Mutating a minibinder against a LytTR family protein

The target was a LytTR family transcriptional regulator DNA-binding domain-containing protein from Paenibacillus polymyxa, possibly a single domain of it. Its binding site was formed mostly by strands and loops, with a small helical portion.

Target sequence: MIEDDHEIFGTEVVEIGELARVGFFKVSDIFFVDIFKPKKNYEVPRFHTKQGIFTVTLTLSDVKEGLPSLTALDGGRLINLKNVDFIEETPYGPIVHFLDTDYTTQMAQRKLKYFRHLVKKEPKIRRNFKEI

Starting binder, a helical protein of 94 residues: MSKKEKLLKLFEELIDIFKNDPSEKELKKQLKKIYKVGGRSGYFSEKKYAKMSIDEIVESAYSDIVKIAPDDDGELDKKDLLNFMLIKFTALVN

The predicted pose of the binder on its target:
Amino acid sequence: MIEDDHEIFGTEVVEIGELARVGFFKVSDIFFVDIFKPKKNYEVPRFHTKQGIFTVTLTLSDVKEGLPSLTALDGGRLINLKNVDFIEETPYGPIVHFLDTDYTTQMAQRKLKYFRHLVKKEPKIRRNFKEI
Amino acid sequence: MSKKEKLLKLFEELIDIFKNDPSEKELKKQLKKIYKVGGRSGYFSEKKYAKMSIDEIVESAYSDIVKIAPDDDGELDKKDLLNFMLIKFTALVN
């Protein structure tokens, strides 16, 4: 099975006061999945994709079982490693950056050891001058 | 018409039906059409629905939606009802 060509049907997250729309997105177009809580007692996976942001009423466990090419992060997040550009270390924890988008997501520090090859290393600034 | 095109059309019809102040029965009828096209062959199926008829599945899913959609004061926002129907039923037909 070629998972990347599989299409998922979801409901697009829209601005307050607009009606939601439905649509399809490819697994290969997923950047990451997190948890969306539109109501106090209602949590759904939220898929951040090239086609937009969609909700699908599943658990993250269901998503991981059904989409094994996604990689689990701590805190209820799955990422598509194929779309990761680099990981940025910050004082507030690592941030995952994705190809061809401004989307980012956080990851747990303890997971960073598995993704060291993706960490962007900044050159040390040895002199007191500034590059912008 | 492909399954994908049929599903998109049926959801578009659901939205149109909803705008015309439908009865619960009218809504459930459209939701049954949607599930019949896509639900049993879905990529993400739930075990609890495996032994249910389509009527039972639609009733169960609709009941869950009407429990979630009201605000804290118990009022059912029409837009929220539609949005949660879309969220639930797009998921059910994956």

All structures and effects on binding were computed, and none was measured. Each trial mutated the best design so far, called the template, and was judged against it.

Initially, binder helices 1 and 5 met the target strand containing Phe9 and Thr11. Helix 5 also reached target Leu19, Lys39, Tyr42 and Thr57, while helix 3 lay near target Gly66.

In trial 1, the binder bearing I15K, Y43I and K79L was predicted to outperform the starting design, and it became the template. Ile15 had only grazed the target, whereas Lys15 lay against target Leu19 and hydrogen-bonded to the Ala20 backbone. Ile43 gave up tyrosine's contacts with target Gly66 and Leu67, kept His6 and reached Ile2. Leu79 exchanged a hydrogen bond to the target Gly17 backbone for packing along Gly17 to Leu19. Fuller coverage of this loop may have helped, but no mutation was isolated.

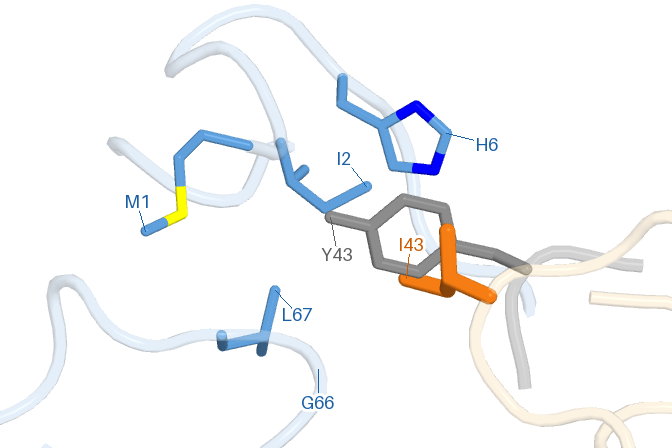
Y43I near target Ile2, His6, Gly66 and Leu67, with the old side chain gray, the new one orange and target residues blue. Here and below, any dashes link polar atoms that lie close in one sampled model; only those that persist from model to model count as bonds in the text.

In trial 2, the K15L and N83Y variant was predicted to associate about as readily as the template, which was retained. Leu15 lost the hydrogen bond to target Ala20 and scarcely reached Leu19. Tyr83 traded asparagine's bonds to the target Glu18 and Ala20 backbones for bonds to Glu12 and Val14, and its ring met Thr11, Val14 and Phe36. These new contacts plausibly offset the losses around Leu19.

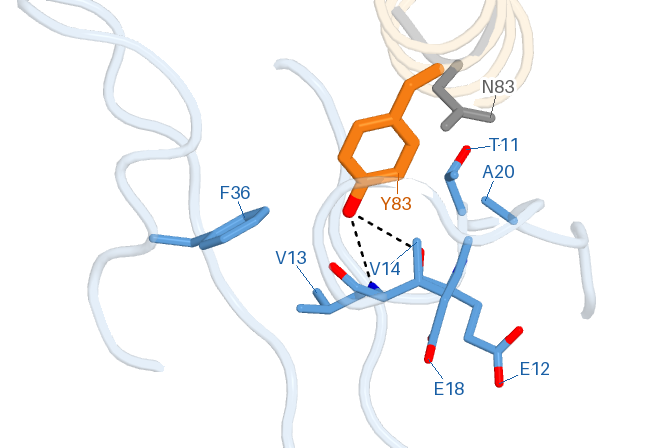
N83Y among target Thr11, Glu12, Val14, Glu18, Ala20 and Phe36.

Trial 3 introduced L10A and A91G, and predicted affinity rose, making this the template. Binder position 10 had no lasting target contact with either side chain. Ala91 had rested on target Val56 and Thr57, which glycine only brushed. Removing the methyl group might have eased a tight fit, but the contacts did not explain the gain.

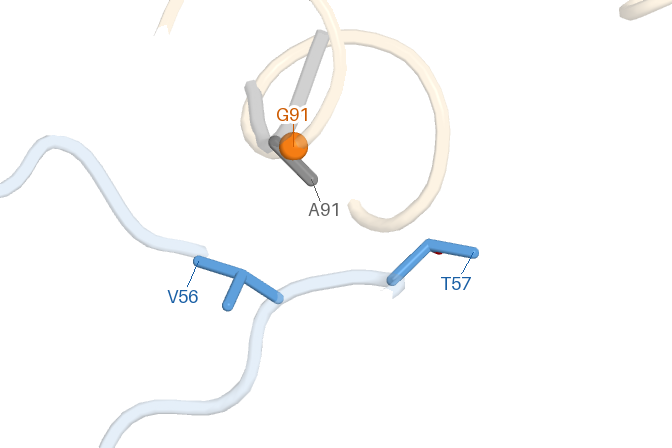
A91G beside target Val56 and Thr57.

In trial 4, E46K with I87F was computed to be strongly unfavorable for binding. Position 46 lost a marginal contact with target Thr57. Ile87 had made backbone hydrogen bonds to target Thr11 and Thr57; Phe87 reached Tyr42 and Val44 but kept only the Thr57 bond. Binder Thr90 also lost its bond to Thr11, suggesting that the bulky ring displaced helix 5 from the strand.

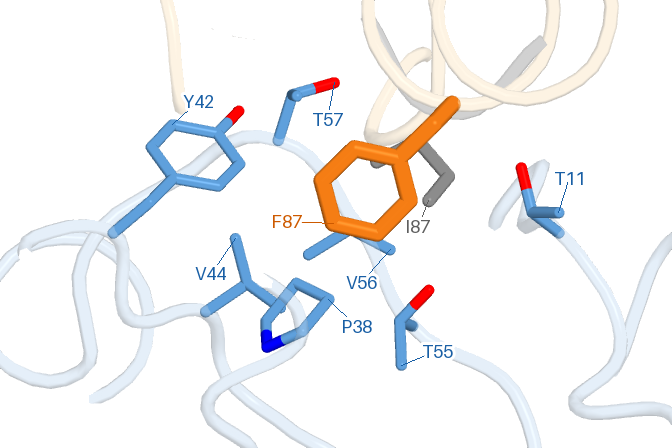
I87F among target Thr11, Tyr42, Val44, Thr55 and Thr57.

In trial 5, L7I and I87V made the binder a looser predicted partner. Ile7 kept target Phe9 and added Phe24, although binder Leu8 lost Phe9. The smaller Val87 lost packing on target Thr55 and the backbone bond to Thr11. Both larger and smaller replacements had now broken that bond, hinting that isoleucine held a useful spacing.

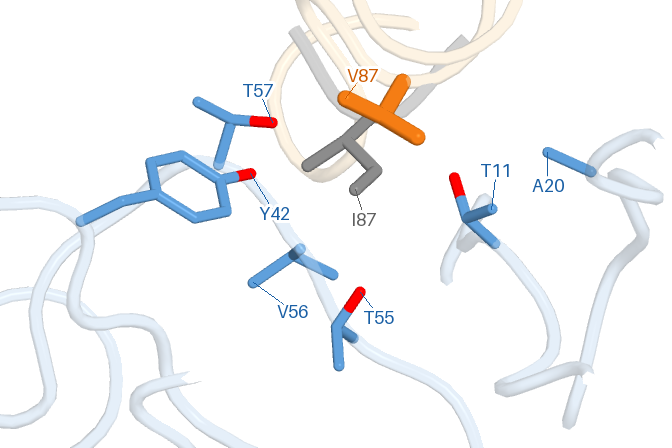
I87V near target Thr11, Thr55 and Thr57.

In trial 6, the binder bearing F11H, L27Y and F84L fell far short of the template in predicted binding. His11 still touched target Phe9 and Val22, but put a polar ring against these hydrophobic side chains. Position 27 stayed off the interface. Leu84 kept target Tyr42 while losing phenylalanine's contacts with Pro38 and Lys39, and binder Thr90 lost its bond to Thr11. The trial could not apportion the blame.

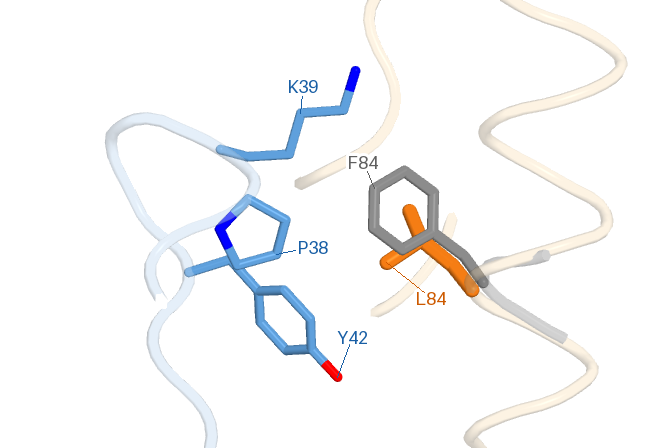
F84L beside target Pro38, Lys39 and Tyr42.

In trial 7, the F11H, L27Y and G42D variant was predicted to associate far less readily. No reliable bound arrangement emerged, so its contacts could not be read. Of the three original residues, only Phe11 had steadily touched the target, though the other mutations could have disturbed the binder's fold.

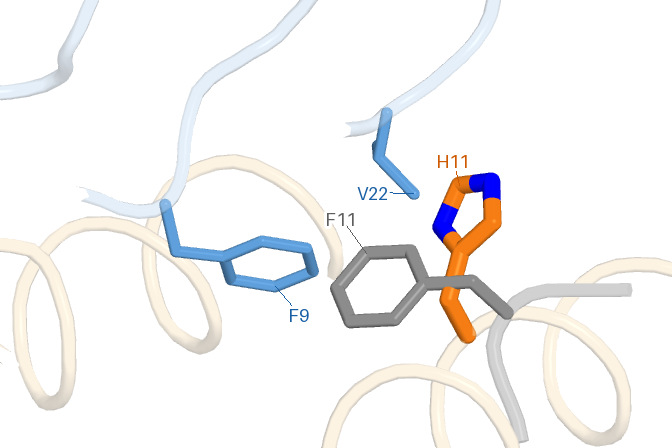
F11H with target Phe9 and Val22.

Trial 8 combined F11H, L82I and F84L, and predicted affinity fell. Ile82 touched target Leu19 as leucine had, and Leu84 again retained only Tyr42. His11 remained on target Phe9 and Val22, while binder Leu8 lost Phe9. Histidine was common to three unfavorable variants, which cast suspicion on it without isolating it.

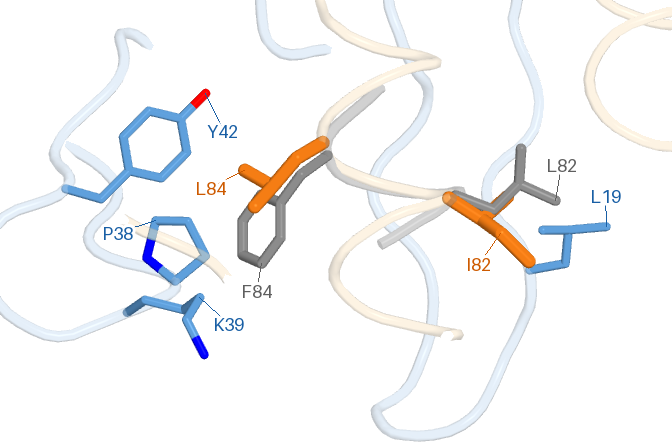
F84L and L82I with target Leu19, Pro38, Lys39 and Tyr42.

In trial 9, Y35M, K51N and L79K were together neutral for predicted binding, and the template stayed. Positions 35 and 51 made no steady target contact before or after. The restored Lys79 bonded to the target Gly17 backbone in place of leucine's packing, so this position apparently accepted either way of meeting the loop.

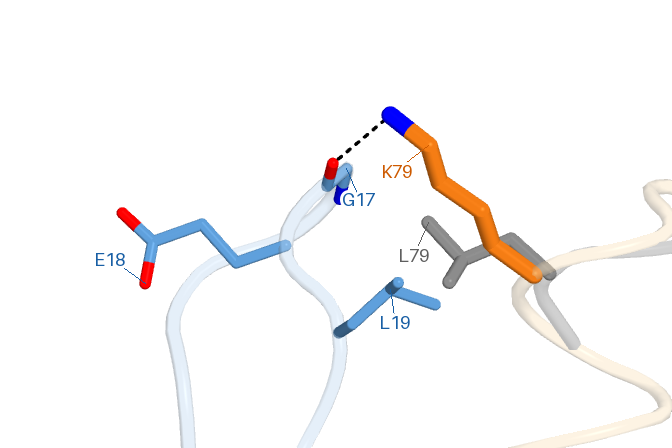
L79K beside target Gly17, Glu18 and Leu19.

In trial 10, K4L, F84M and N94M gave a much looser predicted partner, bound in a different pose. Lys4 had formed a salt bridge with target Glu7, whereas Leu4 lay among Ile2, Ile8, Leu58 and Leu67. Met84 left the interface, and Met94 lacked asparagine's bond to the target Phe9 backbone. Losing two polar contacts may have removed what fixed the binder's orientation.

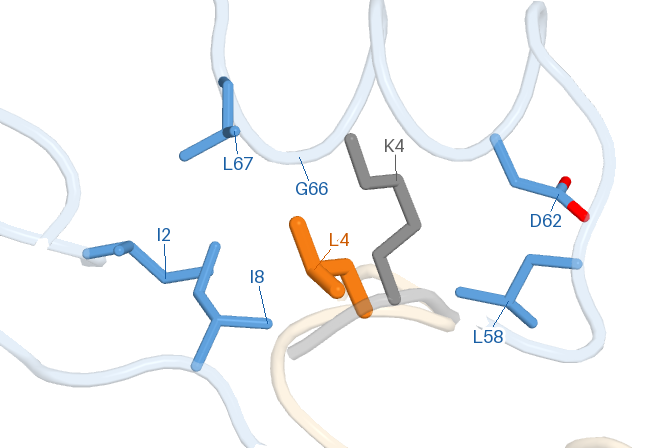
K4L near target Ile2, Ile8, Leu58 and Leu67, with the old binder laid onto the new pose.

In trial 11, the binder bearing D71E and N83G greatly underperformed the template in the predictions. Position 71 lost a faint contact with target Lys39. Gly83 had no side chain to bond with the target Glu18 and Ala20 backbones, the pose shifted, and binder Thr90 lost its bond to Thr11. Unlike tyrosine earlier, glycine offered nothing in exchange, and it may also have loosened helix 5.

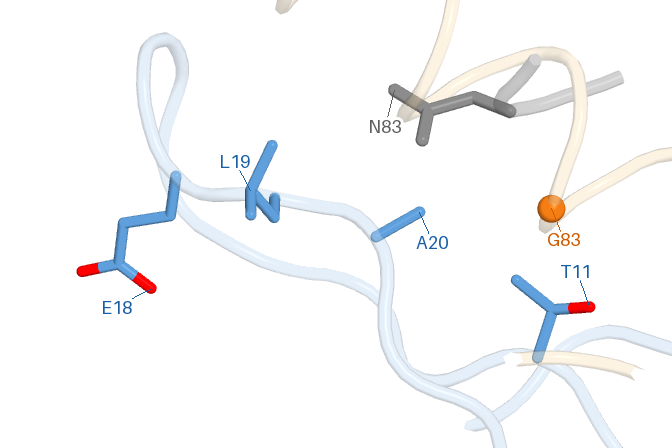
N83G near target Thr11, Glu18, Leu19 and Ala20.

In trial 12, the L7I and L86N variant was predicted to associate much less readily. Ile7 again added target Phe24 as binder Leu8 lost Phe9. Asn86 kept the backbone bond to target Thr11 and contact with Val22, but replaced packing on Ala20 with a hydrogen bond. That bond probably did not repay the cost of burying an amide, although L7I may have contributed.

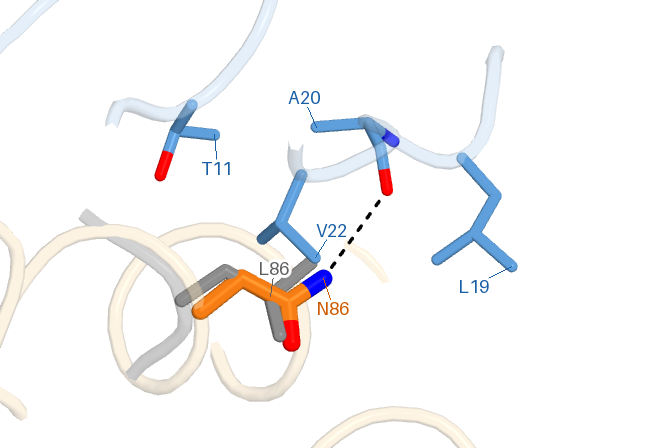
L86N among target Thr11, Leu19, Ala20 and Val22.

Trial 13 paired L8F with F84E, and predicted affinity dropped. Phe8 extended leucine's contacts with target Phe9 and Phe24 to Val22 and Gly23. Glu84 hydrogen-bonded to target Tyr42 and still touched Lys39, but lost Pro38. A carboxylate may have suited this partly hydrophobic surface poorly, or the larger Phe8 may have shifted helix 1, where Lys15 lost its bond to target Ala20.

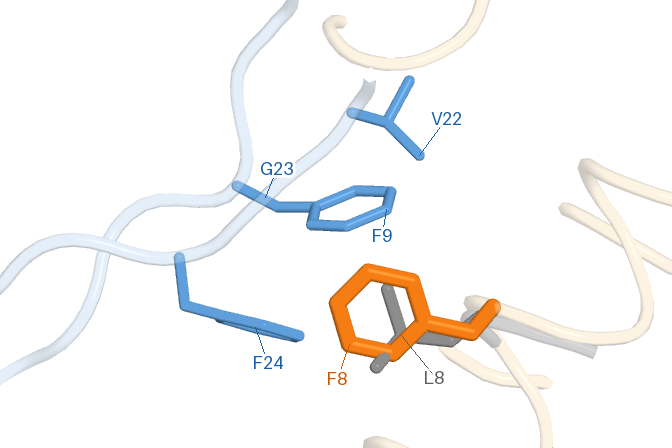
L8F beside target Phe9, Val22, Gly23 and Phe24.

In trial 14, L79K, F84R and T90V were highly unfavorable for predicted binding. Lys79 bonded to target Gly17 as in the neutral trial 9, making the other two mutations likelier causes. Arg84 replaced aromatic packing with a positive charge near target Lys39. Val90 preserved threonine's packing but lacked the hydroxyl that bonded to target Thr11, and binder Leu86 lost its backbone bond there too.

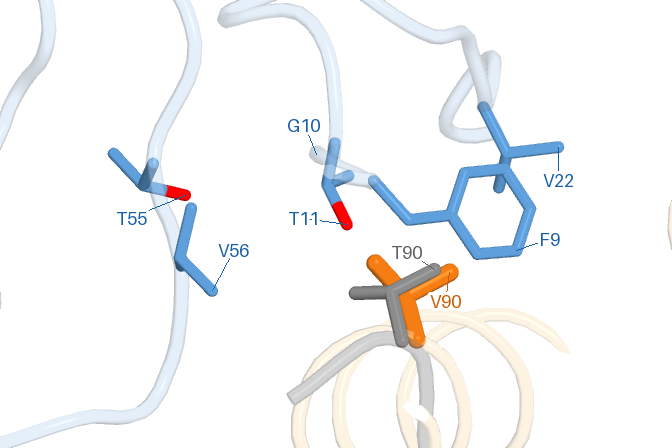
T90V among target Phe9, Gly10, Thr11 and Val22.

In trial 15, I43Y and F84K produced a far looser predicted partner. Tyr43 lost isoleucine's contact with target His6 without recovering its original contacts, and binder Phe44 came away from target Ile8, Leu58 and Gly66. Lys84 lost target Pro38 and Tyr42 and, like arginine, probably repelled Lys39.

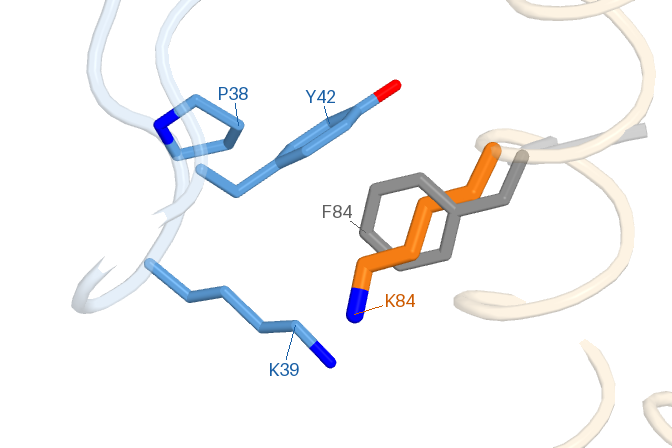
F84K beside target Pro38, Lys39 and Tyr42.

In trial 16, the binder bearing L79I and L82R was predicted to perform much worse than the template. Ile79 kept target Leu19 but lost Gly17 and Glu18. Arg82 still touched Leu19, bringing a charge beside a hydrophobic side chain. Hydrogen bonds from binder Lys15 to target Ala20 and from binder Thr90 to target Thr11 disappeared, suggesting a disturbance beyond the mutated positions.

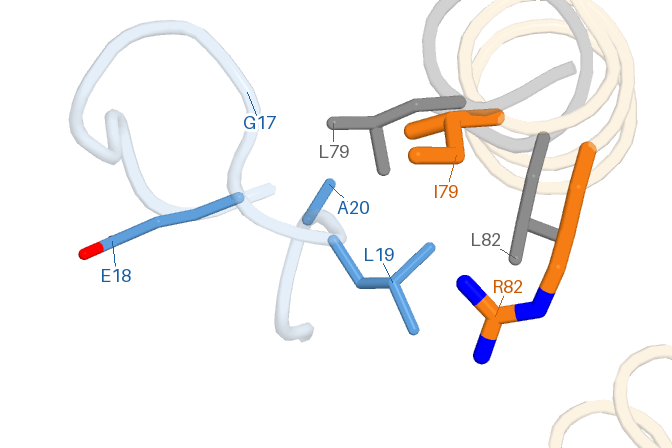
L79I and L82R along target Gly17, Glu18, Leu19 and Ala20.

In trial 17, the L82I and F84L variant was predicted to associate more readily, and it became the template. Ile82 maintained contact with target Leu19, while Leu84 lost Pro38 but kept Lys39 and Tyr42. Binder Leu8 gained target Val22. These modest changes did not clearly explain the improvement. However, the variant differed from that of trial 8 only in retaining Phe11, which isolated F11H as the mutation responsible for that predicted loss.

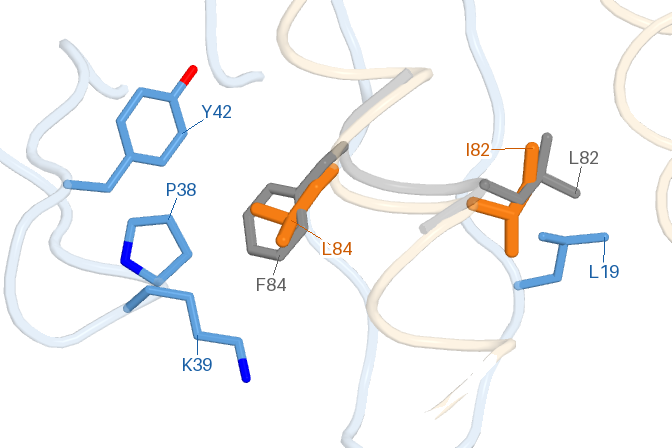
F84L and L82I near target Leu19, Pro38, Lys39 and Tyr42.

Trial 18 introduced L84E and G91N, and predicted affinity fell sharply. Glu84 formed a salt bridge with target Lys39 but gave up packing on Tyr42. Asn91 hydrogen-bonded to the backbone and side chain of target Thr57, which glycine had hardly touched, while binder Leu7 lost target Phe9. The new polar bonds apparently could not compensate for lost hydrophobic packing or possible crowding at position 91.

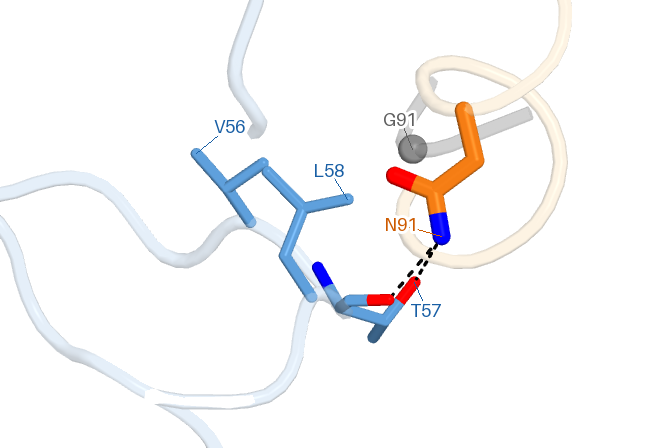
G91N beside target Val56, Thr57 and Leu58.

The best design was therefore that of trial 17, carrying L10A, I15K, Y43I, K79L, L82I, F84L and A91G. It was predicted to bind far better than the starting design, with a confidently modelled interface.

Final binder: MSKKEKLLKAFEELKDIFKNDPSEKELKKQLKKIYKVGGRSGIFSEKKYAKMSIDEIVESAYSDIVKIAPDDDGELDKLDLINLMLIKFTGLVN

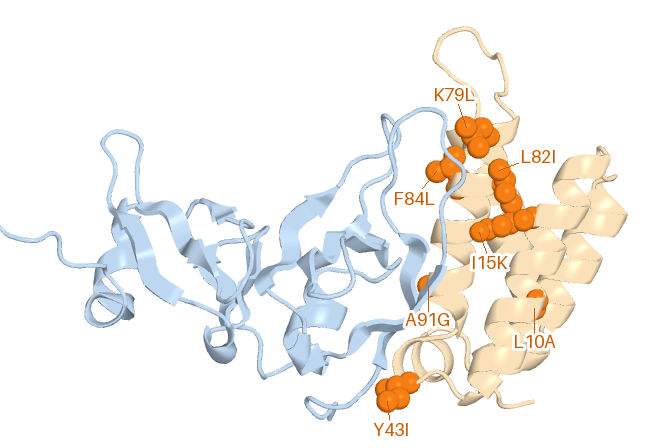
The final complex, with the target pale blue, the binder pale orange and side chains that differ from the start as orange spheres.

Overall, the predictions favored hydrophobic cover for target Phe9, Val22 and Phe24, supplied by binder Leu7, Leu8, Phe11 and Leu86. The evidence was clearest for phenylalanine over histidine at position 11; most other preferences were inferred from combined mutations. Helix 5 fared best when held against target Thr11 by the Thr90 hydroxyl and the backbones of Leu86 and Ile87, with a minimal side chain at position 91. The target loop around Leu19 suited an aliphatic residue at binder position 82 and hydrogen bonds from Lys15 and Asn83, with some latitude at positions 15, 79 and 83. At the edges, the favored designs kept binder Lys4 paired with target Glu7, binder Asn94 bonded to target Phe9, and binder Ile43 and Phe44 against target Ile2.

Against target Lys39 and Tyr42, the predictions favored leucine or phenylalanine at binder position 84, leaving the salt bridge to binder Asp80. They argued against either charge at 84, polar replacements at 11, 82 and 86, a change of size at 87, and new hydrogen bonds gained at the expense of hydrophobic packing.